# Nanobody swaps against a DUF357 domain-containing protein

Target, a DUF357 domain-containing protein: MVKDKIPKELIEKWLNKLKKKMENVKPADKKGEELLKNIQAYIIDTEHFLDQGDYIRAWEAISFDWGLFEAGEDLKVLKD

Starting nanobody, numbered sequentially: QVQLVESGGGLVQAGGSLRLSCAASGFTVSSYGMWWYRQAPGKEREWVAAIFQGSGGTWYADSVKGRFTISRDNAKNTVYLQMNSLKPEDTAVYYCNVEMGRLLPEPRDYWGQGTQVTVSA

The two are predicted to dock like this:
């Protein structure tokens, strides 16, 4: 099957996973605080674009946001 | 239109308590991260507390942990900052803030006008 569309449920899956991660994460320093505010803002963007049916922009937002979160953990500015 | 209106500031003696309110309009407070900041004269604005969207977590600056509690009342569309065991160092203008996103063409940061908290020795 050719996958040439971004399914809404795929976006929602990754959005919900990130939101759960955010419930337990803590900033390690001031840079972590700034990063958390950034990550939260991209969650808002994802929800906004989902609500408008703009799945391209929603997928862009959630994909970038996961990158920020994972980089934050790898660089130790975010901790569990 | 998004608006944030802080209230509940005032003059209080050290050791006392105040509860700040941030009444929001134009959006649903539970759908966004909500933040409290404060700024004392001659100092940079500093983060105090945050509450994550939905039933998410709360975060506090080290200087206020155990003394301040952020909460929200969704029925009143209002976020609160309960401030206990106040110290003169807590004297500042307190601002609430909401992030509305990063990819939108409009301003994504909204701030209230602030409410003055003065803690006397």
């Amino acid at each position: 099957m050719v996958k040439d569309k971004i399914p809404k449920e795929l976006i929602e899956k990754w959005l919900n996973k990130l939101k759960k991660k955010m419930e337990n994460v803590k900033p390690a320093d001031k840079k972590g605080e700034e990063l958390l505010k950034n990550i939260q803002a991209y969650i808002i963007d994802t929800e906004h674009f989902l609500d408008q049916g703009d799945y391209i922009r929603a997928w862009e937002a959630i994909s970038f946001d996961w990158g920020l979160f994972e980089a934050g953990e790898d660089l130790k500015v975010l901790k569990d | 239109q998004v608006q944030l209106v802080e209230s509940g500031g005032g003059l209080v003696q050290a050791g006392g308590s105040l509860r700040l309110s941030c009444a929001a309009s134009g959006f649903t407070v539970s759908s966004y991260g909500m933040w409290w900041y404060r700024q004392a004269p001659g100092k940079e604005r500093e983060w105090v507390a945050a509450i994550f969207q939905g039933s998410g977590g709360t975060w506090y600056a080290d200087s206020v942990k155990g003394r301040f509690t952020i909460s929200r009342d969704n029925a009143k569309n209002t976020v609160y900052l309960q401030m206990n065991s106040l110290k003169p160092e807590d004297t500042a203008v307190y601002y609430c803030n909401v992030e509305m996103g990063r990819l939108l063409p409009e301003p994504r940061d909204y701030w209230g006008q602030g409410t003055q908290v003065t803690v006397s020795a």

All structures and binding outcomes here are computed predictions, not measurements.

## Round 1: G33K

G33K adds a long, charged side chain to CDR1, where glycine only grazes target Q40. Per the model, binding moves downward relative to the starting design, which remains the reference. No reliable complex emerges, possibly because lysine finds too little room against the target helix.

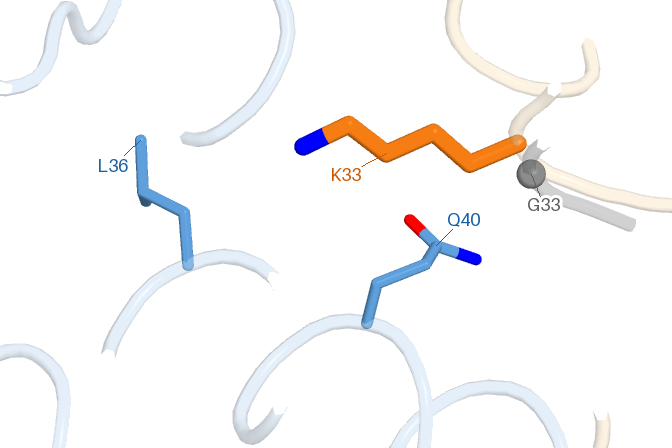
G33K near target L36 and Q40, with the old side chain gray, the new one orange and target residues blue. Dashes in these pictures mark polar contacts in a single prediction; the text follows the consensus of the predictions, so the two can differ.

## Round 2: Q53S

Q53S shortens a CDR2 residue that hydrogen-bonds to target Q40 and E47. The swap is predicted to disfavor complex formation and is dropped. The variant has no dependable placement, and serine may be too short to reach glutamine's partners.

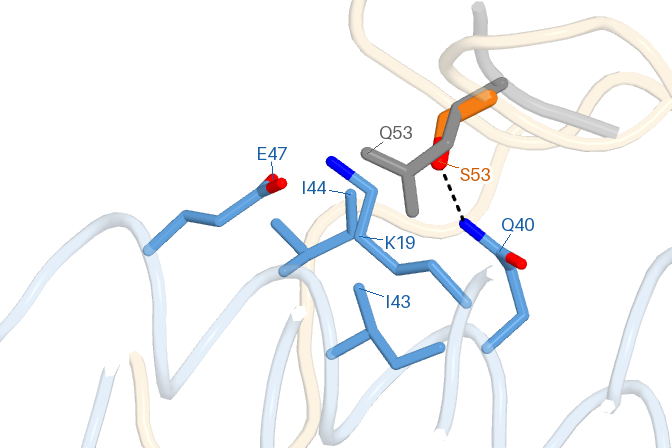
Q53S with target K19, Q40, I43, I44 and E47.

## Round 3: Y32D and G33E

These swaps make neighboring CDR1 positions acidic. Y32 rests on target I44, and G33 brushes target Q40. The model reports impaired binding, so both are discarded. The binding geometry is uncertain. Losing aromatic cover over isoleucine or crowding position 33 could each be responsible.

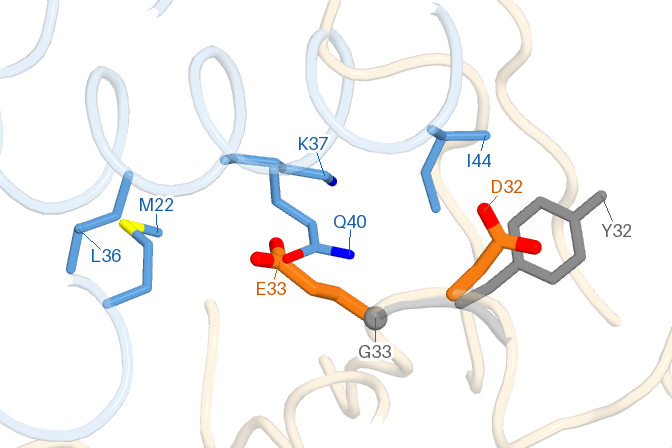
G33E and Y32D laid onto the earlier design's pose, with target M22, L36, K37, Q40 and I44.

## Round 4: E99D

E99D shortens a CDR3 acid that lies against target K37. The change seems to help predicted binding, and the variant becomes the reference. D99 still meets K37, while binder F52 gains contact with target E23. The shorter acid may seat the loop better, though the contacts do not establish this.

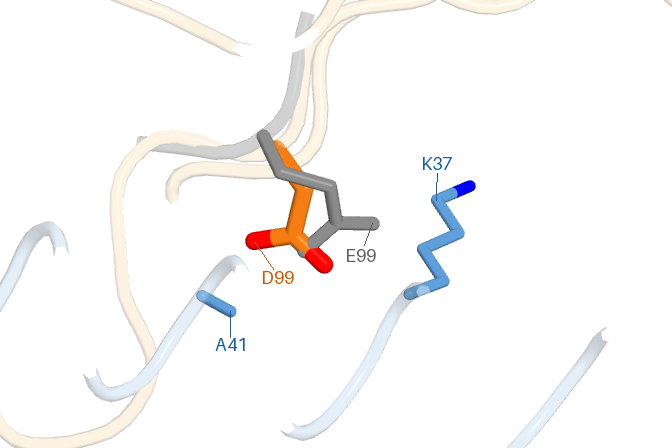
E99D beside target K37 and A41.

## Round 5: R102Y

In CDR3, R102 hydrogen-bonds to target N38, lies along target A41 and Y42, and bonds through its backbone to target D45. With R102Y, modelled binding falls below the reference, which stands. No convincing pose is found. A rigid, neutral ring probably substitutes poorly for a flexible, positive chain near D45.

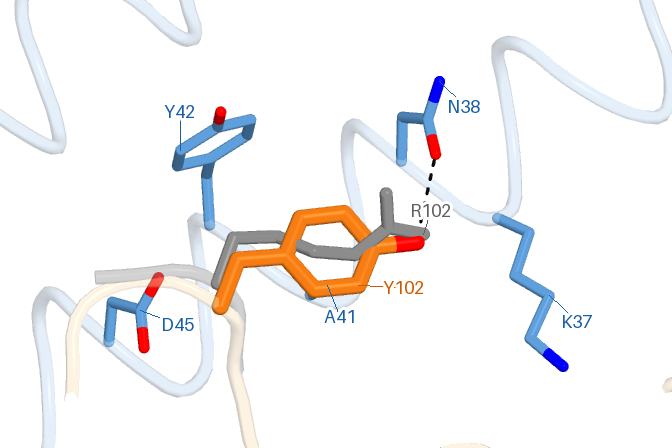
R102Y with target K37, N38, A41, Y42 and D45.

## Round 6: W59Y and R102K

W59 in CDR2 covers target M22 and L36 and hydrogen-bonds to the backbone of target V25, while R102 engages target N38, A41, Y42 and D45. Together, W59Y and R102K likely disfavor complex formation, and the pair is set aside.

K102 reproduces arginine's contacts. Y59 instead bonds to the target backbone at M22 and E23 and leans on target K26, leaving L36. Binder F52 loses target K19, E23 and I43, and binder K65 approaches the like-charged K26. This points to lost hydrophobic packing around CDR2, although neither swap is tested alone.

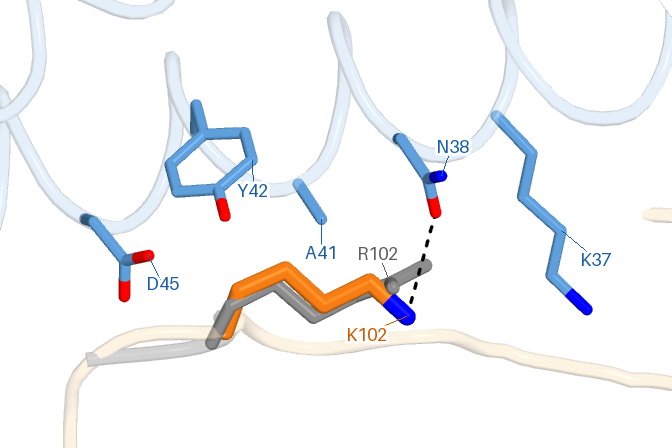
R102K with target K37, N38, A41, Y42 and D45.

## Round 7: D99T and L104Y

D99T removes the acid beside target K37, and L104Y enlarges a CDR3 leucine resting on target H48. The model indicates severely impaired binding, so neither is kept. With no trustworthy pose, the effects of lost charge and added bulk cannot be separated.

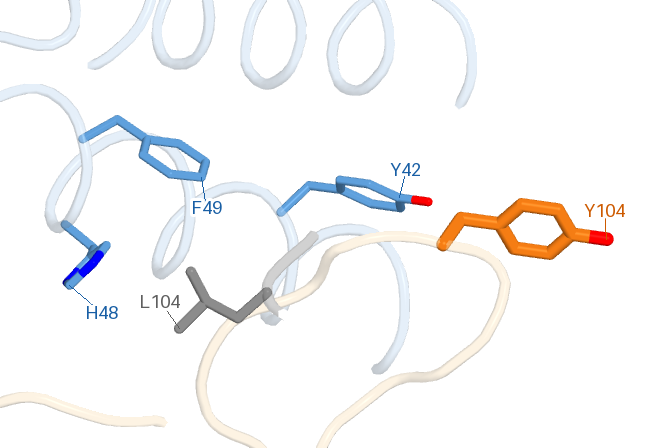
L104Y laid onto the earlier design's pose, with target Y42, H48 and F49.

## Round 8: G33N

G33N puts a modest, neutral side chain where glycine skims target Q40. The change seems to hurt predicted binding badly, and glycine stays. The complex is poorly defined. Since asparagine is uncharged, size or backbone geometry is a likelier obstacle here than charge.

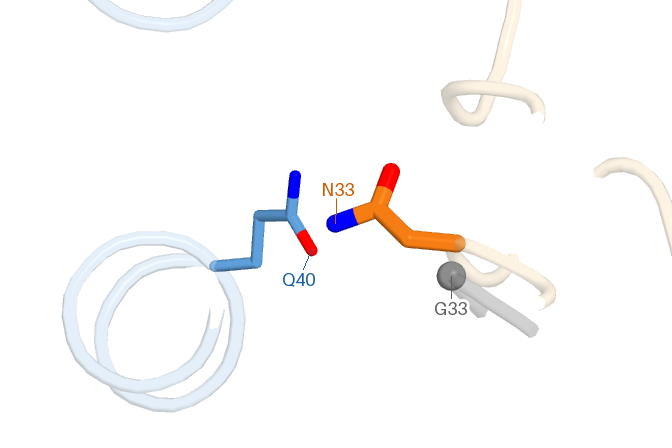
G33N beside target Q40.

## Round 9: N97W and G101F

Both swaps add aromatic rings to CDR3. N97 hydrogen-bonds to target K37, and G101 lightly contacts target A41, I44 and D45. Per the model, binding drops far below the reference, and both are rejected. No reliable arrangement appears. Either ring might crowd the helix, and tryptophan also removes the amide that accepts K37's hydrogen bond.

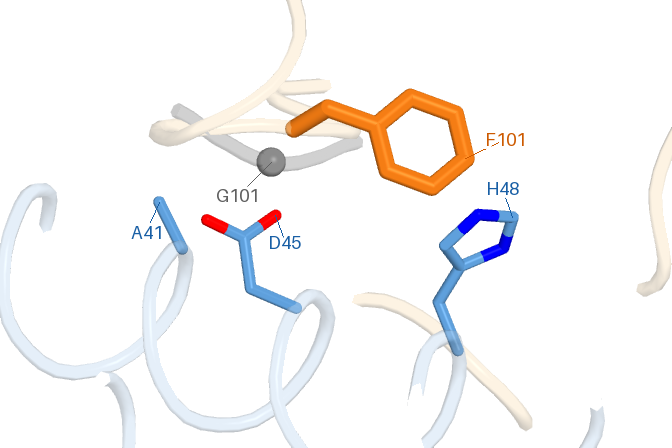
G101F with target A41, D45 and H48.

## Round 10: F52L

F52L trims a CDR2 residue that spreads over target K19, M22, E23, Q40 and I43. The swap likely leaves complex formation about unchanged, so the reference keeps F52. Leucine retains only M22 and E23, suggesting that the ring's wider contacts contribute little overall.

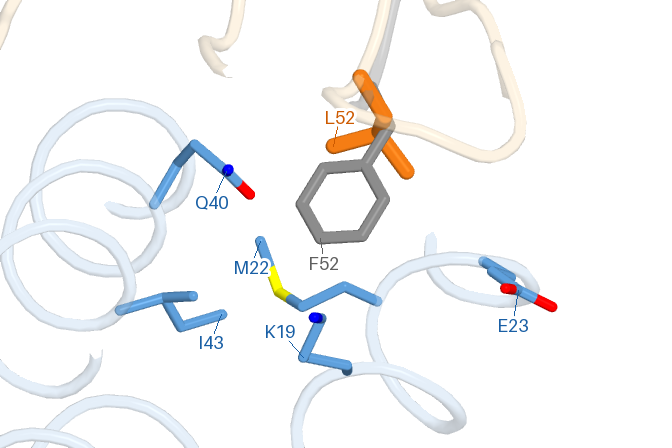
F52L with target K19, M22, E23, Q40 and I43.

## Round 11: D99Y

D99Y replaces the acid against target K37 with a large, neutral ring. Modelled binding is greatly impaired, and D99 is retained. The variant lacks a credible pose, which could reflect crowding or lost attraction to the lysine.

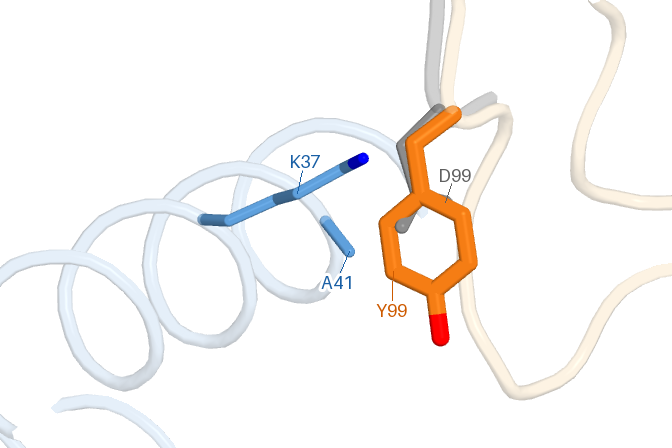
D99Y beside target K37 and A41.

## Round 12: D99G

D99G removes the side chain that meets target K37. The change appears to hurt sharply in the prediction and is not adopted. Again the placement is uncertain. Both larger and smaller neutral residues fare poorly, while glutamate and aspartate support a complex, so negative charge is probably what matters.

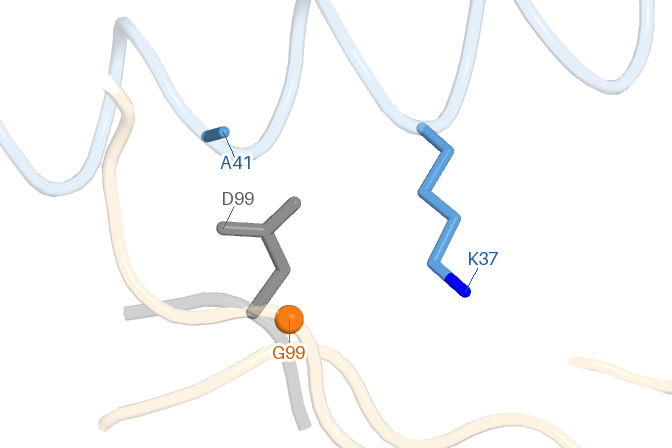
D99G beside target K37 and A41.

## Round 13: G57A

G57A adds a methyl group in CDR2, where glycine scarcely reaches target E23. Per the model, binding moves upward, making this variant the reference. A57 now sits against E23. The methyl may fill a small gap and steady the loop.

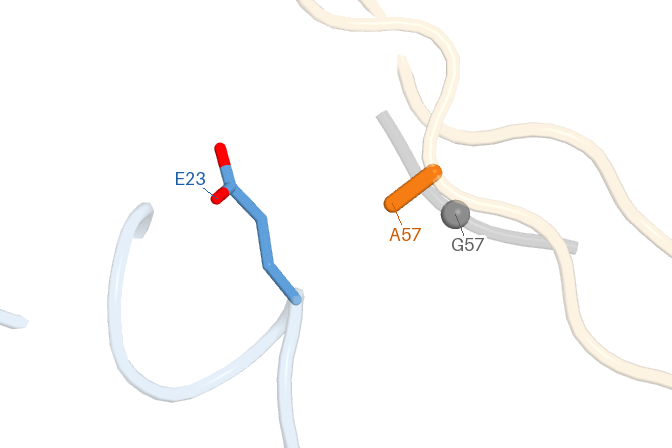
G57A beside target E23.

## Round 14: F52S and R102K

F52S removes the ring spanning target K19, M22, E23, Q40 and I43. R102K alters the basic residue at target N38, A41, Y42 and D45. The pair likely favors complex formation and joins E99D and G57A in the reference.

S52 only brushes Q40, and K102 preserves arginine's contacts. Binder W35 gains target Q40 and binder Q53 gains target I44, while binder S55 loses its hydrogen bond to E23. A smaller residue 52 may let its neighbors settle closer, but neither swap can be credited alone.

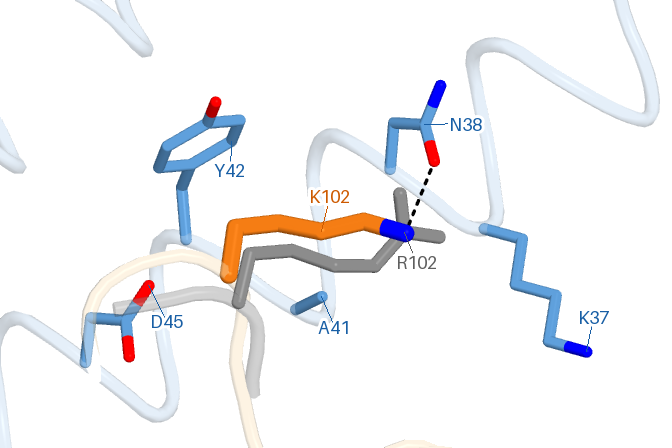
R102K with target K37, N38, A41, Y42 and D45.

## Round 15: G33F

G33F introduces a hydrophobic ring at a glycine that now grazes target I44. The model reports much weaker binding, and the reference is unchanged. No well-defined complex forms. Basic, acidic, polar and aromatic replacements have all lost ground, the acidic one alongside Y32D, suggesting a need for glycine's small size or flexibility.

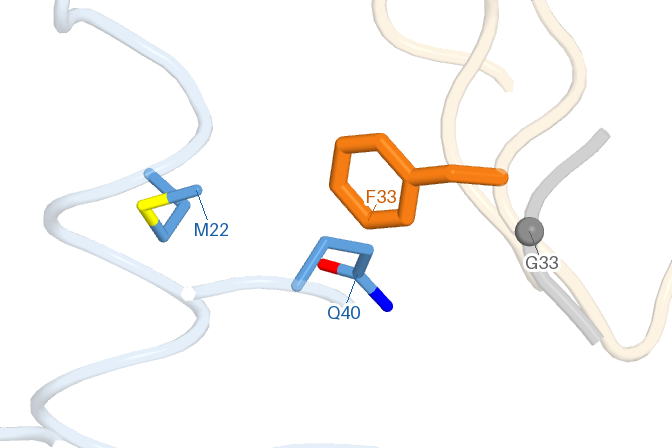
G33F with target M22 and Q40.

## Round 16: G101S

G101S adds a small polar side chain where glycine skims target A41, I44 and D45. The change seems to hurt predicted binding considerably and is dropped. S101 gains a hydrogen bond to D45, so the contacts do not explain the loss. As with the phenylalanine in round 9, a side chain here may disturb the loop's close fit.

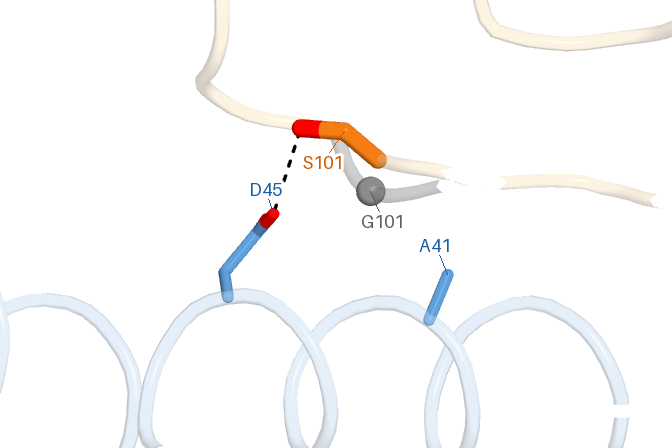
G101S with target A41 and D45.

## The final design

The best design comes from round 14 and carries F52S, G57A, E99D and R102K. It has a confidently modelled interface and is predicted to bind far better than the starting nanobody.

Final sequence: QVQLVESGGGLVQAGGSLRLSCAASGFTVSSYGMWWYRQAPGKEREWVAAISQGSGATWYADSVKGRFTISRDNAKNTVYLQMNSLKPEDTAVYYCNVDMGKLLPEPRDYWGQGTQVTVSA

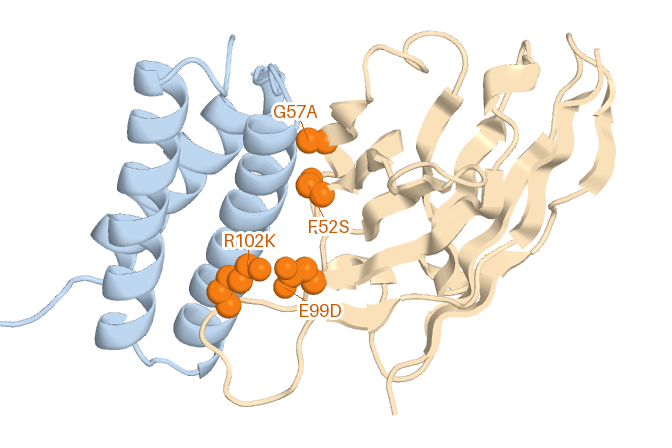
The whole final complex, with the target pale blue, the binder pale orange and side chains that differ from the start as orange spheres.

## What the predictions favor for this target

The interface centers on the helical target surface from E33 to F49. Around target K37, the predictions favor polar and acidic partners: binder N97 supplies a hydrogen bond, D109 forms a salt bridge, and position 99 does best as aspartate. A flexible basic residue at binder position 102 suits target N38, A41 and Y42, while the backbone at 102 and 103 bonds to target D45.

Hydrophobic side chains cover the surrounding surface. Binder L103 and L104 meet target F49, Y32 meets target I44, and W35, W47 and W59 gather around target L36, with W59 also reaching target M22. Of these, L103, W35 and W47 are never swapped, so their roles rest on the modelled contacts alone. In CDR2, the predictions favor glutamine over serine at 53 and alanine against target E23 at 57. Position 52 needs no ring, and the best design pairs serine there with K102.

The changes to avoid are side chains at binder G33 or G101, a neutral residue at 99 and tyrosine at 102. An added hydrogen bond does not ensure better predicted binding, and fitting closely against the helix appears to matter more.